A nanobody on cerato-platanin, one substitution at a time

Target, cerato-platanin from Polyporales (possibly one domain of the full protein): MRSSTFASVAALLAFPVVHGQDMGTPMNVSVSFDQTYDNPNNSMDLVACSDGINGLITRNGWTTFGQASGFPNIGGSFAVAGFDSPNCGTCWQLSFAATNKTLNVLAIDVAPLGFNIALEAMNVLTNNASVDLGRVEMTAVQVDATGCEQGGVKKLPPSVHG
Binder, the starting nanobody: QVQLVESGGGLVRPGGSLRLSCAASGSIFSLLAVGWYRQAPGKQRELVARISPTGYTRYADSVKGRFTISRDNAKNAVYLQMNSLKPEDTAVYYCNAIVLTADKAEYWGQGTQVTVSS

This is the structural model for those sequences.
Amino acid sequence: MRSSTFASVAALLAFPVVHGQDMGTPMNVSVSFDQTYDNPNNSMDLVACSDGINGLITRNGWTTFGQASGFPNIGGSFAVAGFDSPNCGTCWQLSFAATNKTLNVLAIDVAPLGFNIALEAMNVLTNNASVDLGRVEMTAVQVDATGCEQGGVKKLPPSVHG
Amino acid sequence: QVQLVESGGGLVRPGGSLRLSCAASGSIFSLLAVGWYRQAPGKQRELVARISPTGYTRYADSVKGRFTISRDNAKNAVYLQMNSLKPEDTAVYYCNAIVLTADKAEYWGQGTQVTVSS
Repeated sequence: MRSSTFASVAALLAFPVVHGQDMGTPMNVSVSFDQTYDNPNNSMDLVACSDGINGLITRNGWTTFGQASGFPNIGGSFAVAGFDSPNCGTCWQLSFAATNKTLNVLAIDVAPLGFNIALEAMNVLTNNASVDLGRVEMTAVQVDATGCEQGGVKKLPPSVHG
Repeated sequence: QVQLVESGGGLVRPGGSLRLSCAASGSIFSLLAVGWYRQAPGKQRELVARISPTGYTRYADSVKGRFTISRDNAKNAVYLQMNSLKPEDTAVYYCNAIVLTADKAEYWGQGTQVTVSS
């Protein structure tokens, strides 16, 4: 469950699951936006997490951005080092101290400076000030992949012509 | 900068075969995801096949089992072997390449005509 607390928690039952929600180490990242990620009809062929054994077309049949879990809360992450990264599809909680908002985003692409995410996602974090702010510092922490399955477009069948 | 030059199109009878080639200039070929798209008159351009930088392939359902995409990194070329051609395969075939790094770039060739007709 939980790690920490309670130590306790896990022992007793036998019952648990999310333990674990093991949060990774928090880190400071630069966050920007790219409206390419806001378009649900854009092809997953545009991003590093497209094909290959770790790619999201391969694993999940997601051929467009709108099919990705949690769309439009998607984007590039520093954790995705290149094509077919083992970190494709990891879920990251971003927190913006100035607004005290948090949001989970799915990593589908590279962004070596930190995160580069859909404008709509960044606007949740910035109270719609993202265009004026441009690029800001936030805290990022990796969370369990189920954290990116909520709040987005439901999974669609794979494109039939992919 | 990358330039893509398609070749190998032509006229062929139903049931015949053609092999398309896409030659890429430049030193970044090993970073390219390359695909073939086609567009028939009055229709939207559609994916035919793609091959990743590491050789992973994906095909449109309408061509599975008949077409094979391959790449030769030593020659900076991608090929589309088209077998059992049908009249509905008639289209202009375009080579597309995308660099999948942070400095994204997309390139298109000029197209090569494939006509399948009696």

Cerato-platanins are small, secreted fungal proteins. No assay is run here: the structures, the contacts and every effect on binding are predicted by a model. Residues are numbered sequentially along each chain as shown, not by an antibody scheme.

The modelled site on the target combines acidic residues (D34, D45, D51, D109) with a greasy surface formed by L46, V47, A48 and F83. The nanobody meets it with CDR2 and CDR3. In CDR2, the binder's R50 forms a salt bridge with the target's D45, and R58 does so with D45 and D51. S52, P53 and T54 lie against F83, while Y56 rests on G52. In CDR3, I98 touches L46, L100 sits against V47 and F83, A102 meets P112, and K104 pairs with D109. Each mutant below carries one substitution in the parent sequence, meaning the best design so far. That is the starting nanobody at first, and a substitution is carried forward only when the mutant is predicted to bind better.

With respect to the target, does the T54L variant of the binder bind more tightly than the parent sequence?
Result: No; predicted binding is much weaker, and T54 stays. This CDR2 position faces the target's F83, and L54 keeps that contact. Elsewhere, the binder's R50 gains a hydrogen bond to the backbone of D45, and Y56 now touches F83. The contacts therefore don't explain the drop. What they do show is that swapping a small polar side chain for a greasy one beside a greasy target residue is no guarantee of a gain.

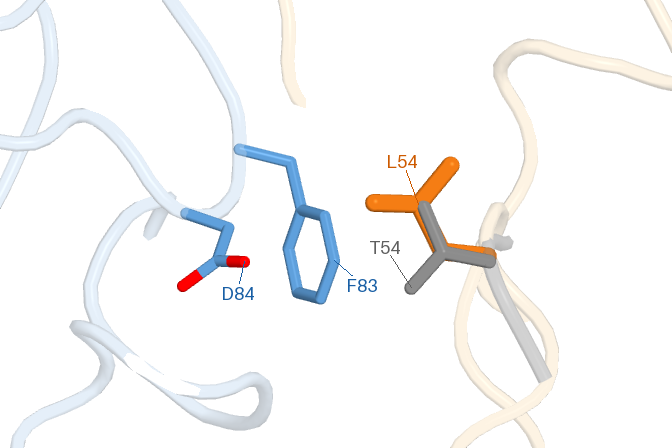
Close-up of T54L, with the old side chain in gray, the new one in orange and the target's F83 and D84 in blue. These views use one predicted model apiece and draw its polar contacts as dashes; a bond that most other predictions lack is treated as absent in the text.

Does P53Y hurt the binder's binding?
Result: Yes, it is predicted to hurt binding badly, so P53 is kept. In the parent sequence this CDR2 proline lies against the target's F83. An aromatic tyrosine might seem a natural partner for that ring, but the model cannot place the mutant reliably, so there are no new contacts to read. One possible reason is that the much larger side chain does not fit here.

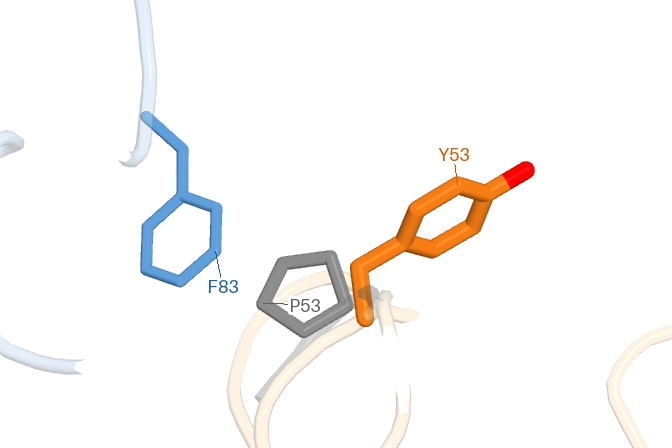
Close-up of P53Y laid onto the earlier design's pose, with the target's F83.

Any binding benefit from Y56K?
Result: None. It's a predicted liability, and a large one; Y56 remains. The tyrosine, in CDR2, rests on the target's G52, next to the acidic D51. Lysine brings a positive charge that could in principle suit D51, yet the model finds no dependable position for this mutant. A likely cost is the loss of the aromatic ring, though no modelled contacts are available to confirm it.

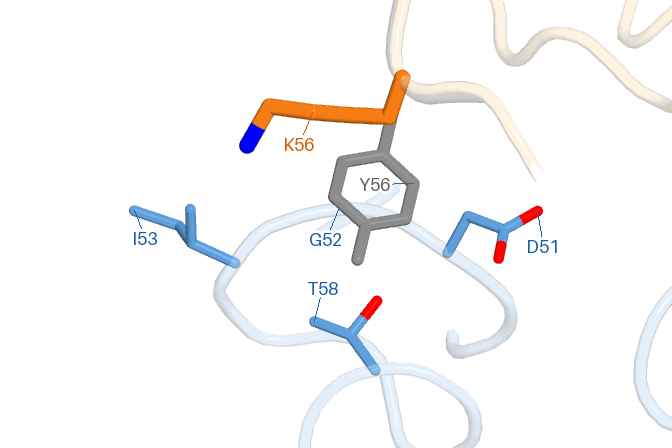
Close-up of Y56K laid onto the earlier design's pose, with the target's D51, G52, I53 and T58.

Would it be possible for you to tell me how binding shifts, if at all, with the P53L variant of this binder?
Result: It shifts sharply downward, by prediction, and the parent sequence keeps P53. The position is the CDR2 proline that lies against the target's F83. Leucine is greasy too, but smaller than tyrosine and without a ring. Even so, the predicted placement is too uncertain to interpret. Since both replacements are bulkier than proline, limited room at this position is a reasonable inference, not a demonstrated cause.

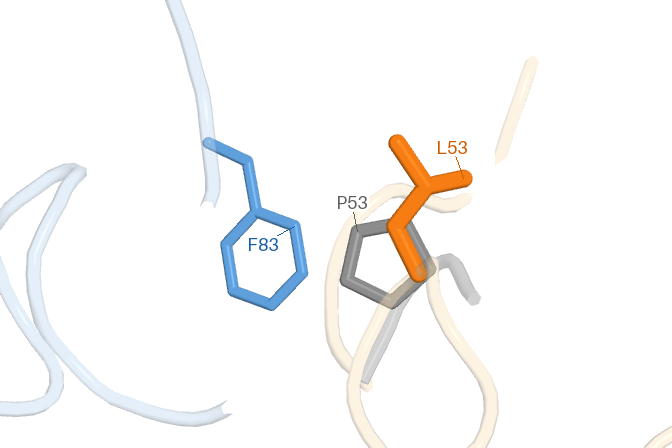
Close-up of P53L laid onto the earlier design's pose, with the target's F83.

Is the L100Y variant a stronger binder than the parent sequence?
Result: Yes, it is predicted to be stronger, and Y100 is carried forward. L100, in CDR3, sits against the target's V47 and F83. Y100 keeps both contacts, adds A48, and makes a hydrogen bond to the backbone of D45. The binder's K104 also gains a hydrogen bond to the backbone of L46, while T54 loses its contact with F83. Tyrosine probably suits this spot because it pairs a large aromatic surface with a polar hydroxyl.

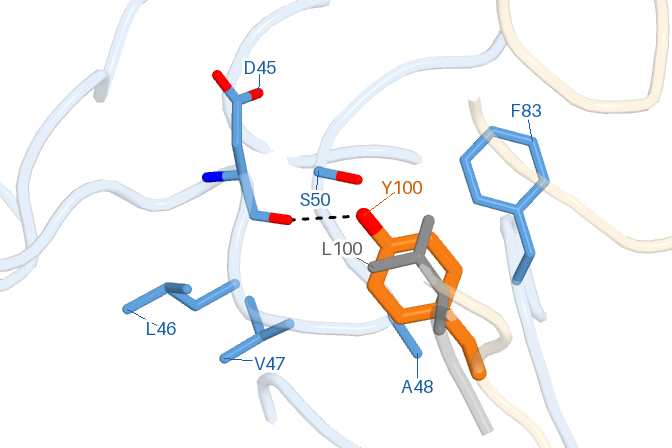
Close-up of L100Y, with the target's D45, L46, V47, A48, S50 and F83.

Does Y56K leave the binding affinity of the binder intact, now that Y100 is in place?
Result: No, predicted affinity drops steeply, and Y56 stays. In the new parent sequence, this CDR2 tyrosine touches the target's D51, G52 and T58. K56 keeps only D51, and the model shows no salt bridge there despite the opposite charges. The binder's K104 picks up a contact with V110, which evidently does not compensate. The likeliest reason is the loss of the broad aromatic surface that covered G52 and T58.

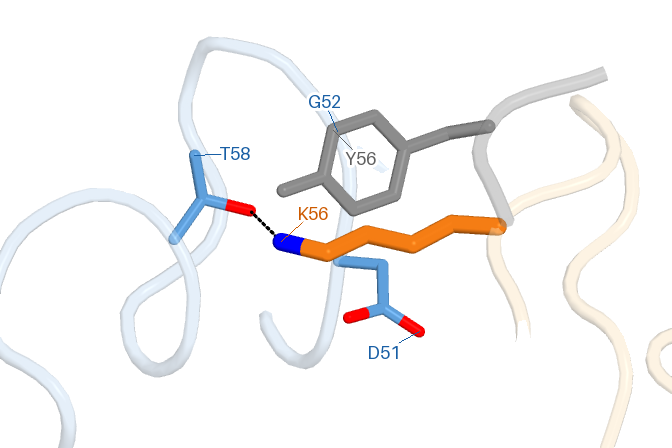
Close-up of Y56K in the Y100 background, with the target's D51, G52 and T58.

With respect to the target, does the S52Q variant of the binder bind more tightly than the parent sequence?
Result: Yes, it is predicted to bind more tightly, and Q52 joins Y100 in the parent sequence. S52 is a short CDR2 side chain touching the target's F83. Q52 keeps that contact, reaches D51, and forms hydrogen bonds with S50 and D51. Around it, T54 regains F83, Y100 trades its hydrogen bond to the backbone of D45 for one with S50, and K104 gains a salt bridge with D34. P53 loses F83, and Y56 loses T58. A longer, polar side chain that can hydrogen-bond here is the simplest explanation for the gain.

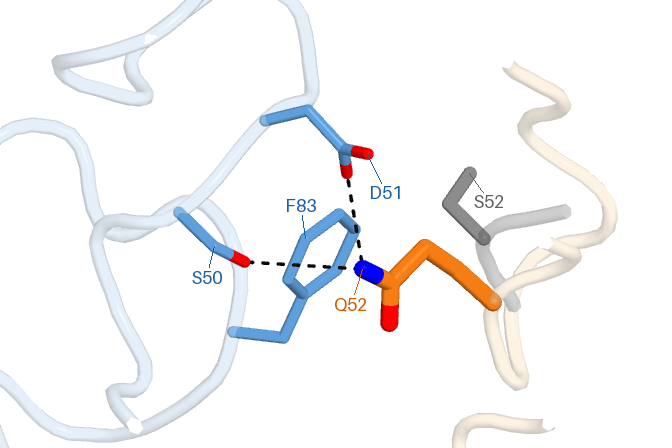
Close-up of S52Q, with the target's S50, D51 and F83.

Does Q52F hurt the binder's binding?
Result: Yes, it is predicted to hurt binding severely, and Q52 is retained. F52 still lies against the target's D51 and F83, but it cannot make Q52's hydrogen bonds with S50 and D51. The binder's K104 also lets go of D34, T36 and Y37 and pairs with D109 instead. Y100 returns to the backbone of D45, and A102 gains P112. The loss of polarity at position 52 probably matters, since the contact with F83 survives.

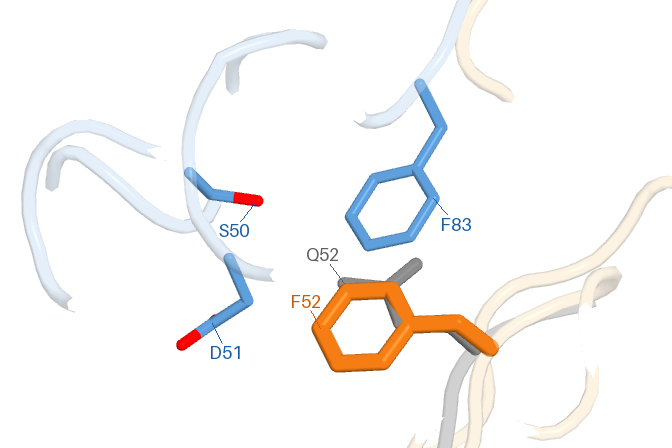
Close-up of Q52F, with the target's S50, D51 and F83.

Any binding benefit from E106D?
Result: No benefit, no harm, according to the prediction, so E106 stays. This CDR3 residue lies at the edge of the interface, with only a slight contact to the target's L46. D106 keeps the negative charge on a shorter side chain and makes no lasting contact. With so little at stake to begin with, a neutral outcome is unsurprising.

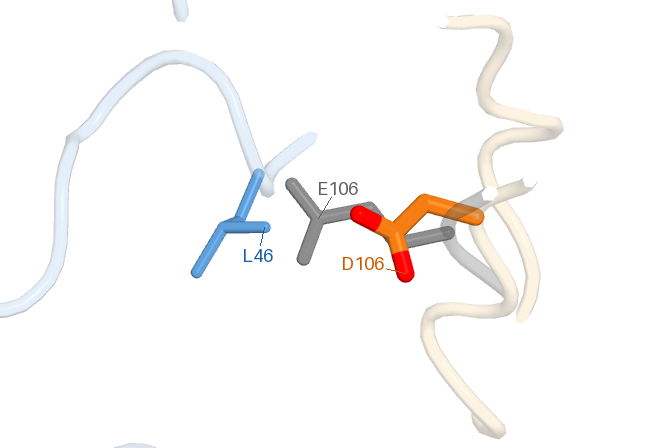
Close-up of E106D, with the target's L46.

Would it be possible for you to tell me how binding shifts, if at all, with the Y100G variant of this binder?
Result: It shifts far downward in the prediction, and Y100 is kept. In the parent sequence this CDR3 tyrosine covers the target's L46, V47, A48 and F83 and hydrogen-bonds with S50. G100 has no side chain to do any of this, and keeps just a marginal contact with V110. The binder's I98 gains D45, but K104 loses Y37. The missing bulk and hydroxyl offer a straightforward explanation.

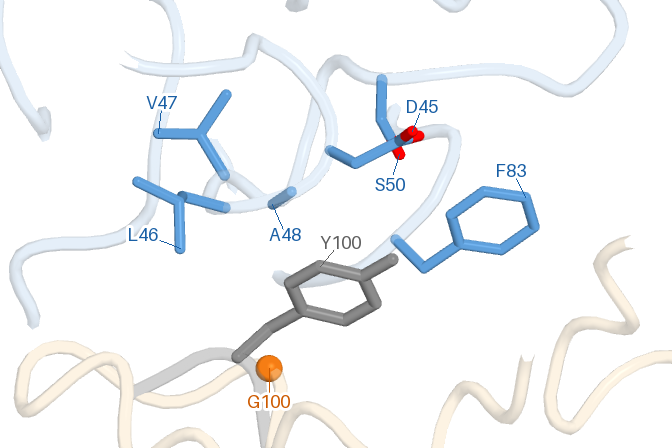
Close-up of Y100G, with the target's D45, L46, V47, A48, S50 and F83.

Is the Q52Y variant a stronger binder than the parent sequence?
Result: No, it is predicted to be much weaker, and Q52 stays. Y52 can still hydrogen-bond with the target's D51 and still touches D51 and F83, but the hydrogen bond with S50 is gone. The disturbance spreads: the binder's R50 loses its contact and salt bridge with D45, and K104 loses its salt bridge with D34. As with phenylalanine, a bulky ring seems to suit this CDR2 position poorly, here even with a polar group attached.

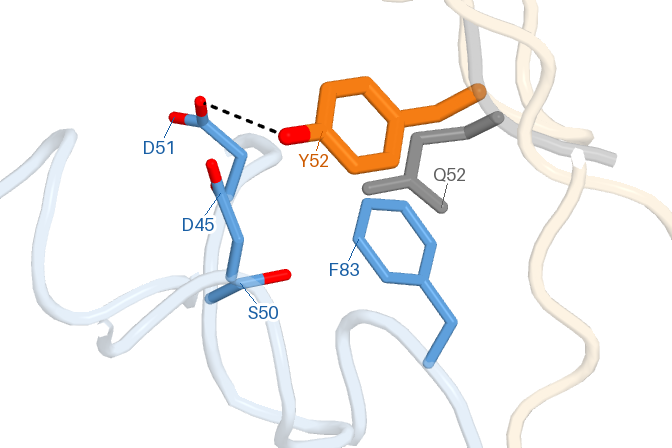
Close-up of Q52Y, with the target's D45, S50, D51 and F83.

Does Y56A leave the binding affinity of the binder intact?
Result: No, predicted affinity drops heavily, and Y56 remains. The CDR2 tyrosine lies over the target's D51 and G52; A56 is too short to keep any steady contact there. No other contact changes, so the lost aromatic surface is the probable cause. That also fits the poor predictions for lysine at this position.

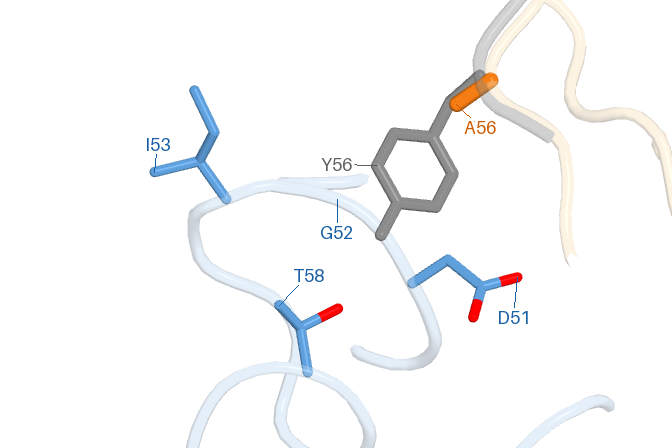
Close-up of Y56A, with the target's D51, G52, I53 and T58.

With respect to the target, does the I98L variant of the binder bind more tightly than the parent sequence?
Result: No, predicted binding is essentially unchanged, and I98 stays. This CDR3 side chain touches the target's L46, and L98 does the same. The binder's K104 gains a salt bridge with D109, without a visible predicted benefit. Isoleucine and leucine are similar in size and greasiness, which probably explains why either serves.

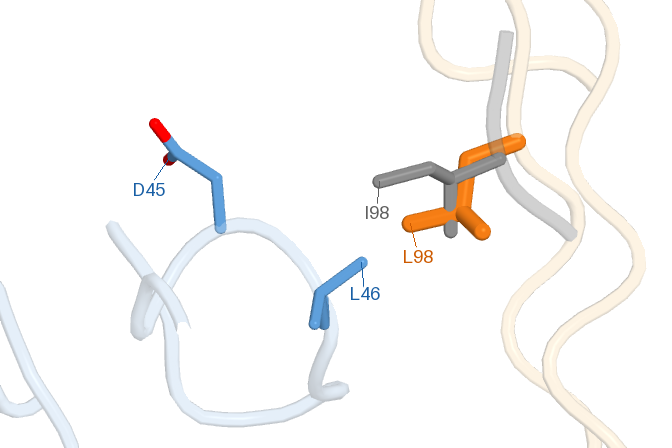
Close-up of I98L, with the target's D45 and L46.

Does Y100I hurt the binder's binding?
Result: Yes, it is predicted to hurt binding, though less drastically than glycine does, and Y100 is kept. I100 holds on to the target's V47 and A48 but gives up L46, F83 and the hydrogen bond with S50. The binder's K104 gains a salt bridge with D109, which does not make up the difference. Greasy bulk seems to do part of the job in this CDR3 position, while the aromatic ring and hydroxyl appear to supply the rest.

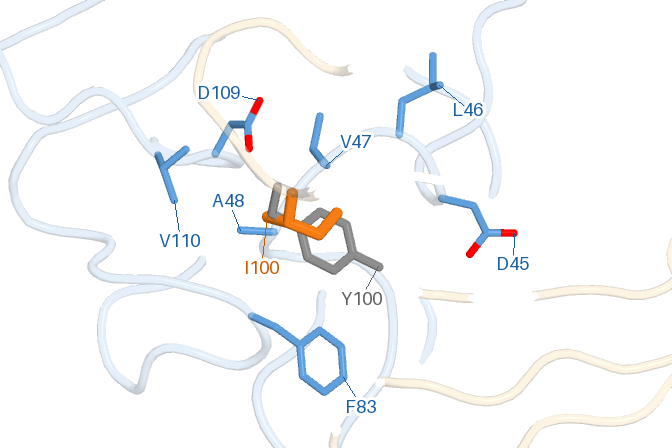
Close-up of Y100I, with the target's D45, L46, V47, A48, F83, D109 and V110.

Any binding benefit from R50W?
Result: None. It's a serious liability by prediction, and R50 stays. In the parent sequence this CDR2 arginine touches the target's D45 and forms a salt bridge with it. Tryptophan is large and aromatic but carries no charge to answer the aspartate. The model gives no trustworthy placement for the mutant, so the lost charge pairing is a plausible reason, not one the contacts confirm.

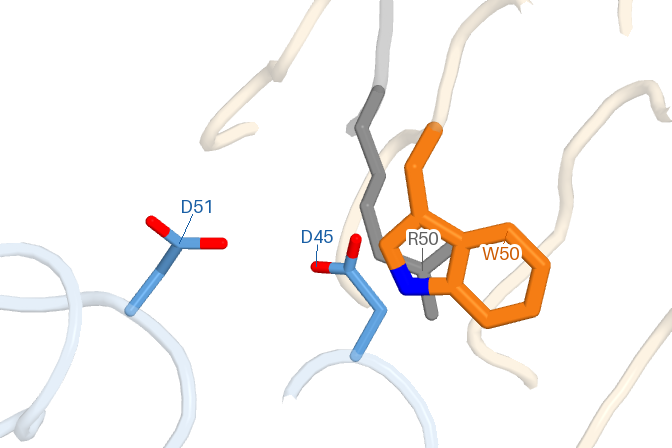
Close-up of R50W laid near the target's D45 and D51.

The best design overall is the starting nanobody with L100Y and S52Q, and it is predicted to bind far better than the start.
Binder, the final nanobody: QVQLVESGGGLVRPGGSLRLSCAASGSIFSLLAVGWYRQAPGKQRELVARIQPTGYTRYADSVKGRFTISRDNAKNAVYLQMNSLKPEDTAVYYCNAIVYTADKAEYWGQGTQVTVSS

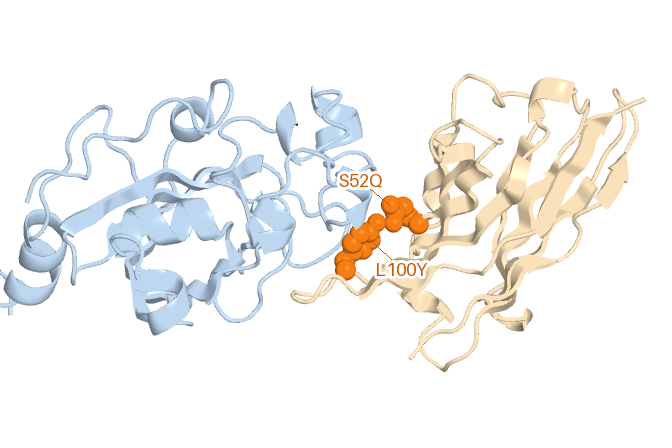
The whole final complex, with the target in pale blue, the binder in pale orange and the side chains that differ from the start as orange spheres.

What does this target want from a binder? The predictions favor a tyrosine at position 100, where it can cover L46, V47, A48 and F83 and hydrogen-bond with S50; leucine, isoleucine and glycine all fare worse. At position 52 they favor glutamine, a polar side chain long enough to reach S50 and D51. Serine there is weaker, and the aromatic rings of phenylalanine and tyrosine are much weaker. Position 56 calls for tyrosine over D51 and G52, not lysine or alanine.

Position 50 appears to need arginine's positive charge opposite D45, though only tryptophan is tried against it. R58 and K104 also pair with acidic target residues, so keeping them is sensible, but neither is tested directly. Position 98 accepts isoleucine or leucine against L46, and E106 tolerates aspartate. P53 and T54 are best left alone: every replacement tried there is predicted to cost a great deal, for reasons the contacts do not settle. The broader caution is to avoid adding grease or bulk to CDR2 merely because F83 is nearby, and to avoid giving up the polar and charged partners of S50, D51 and D45.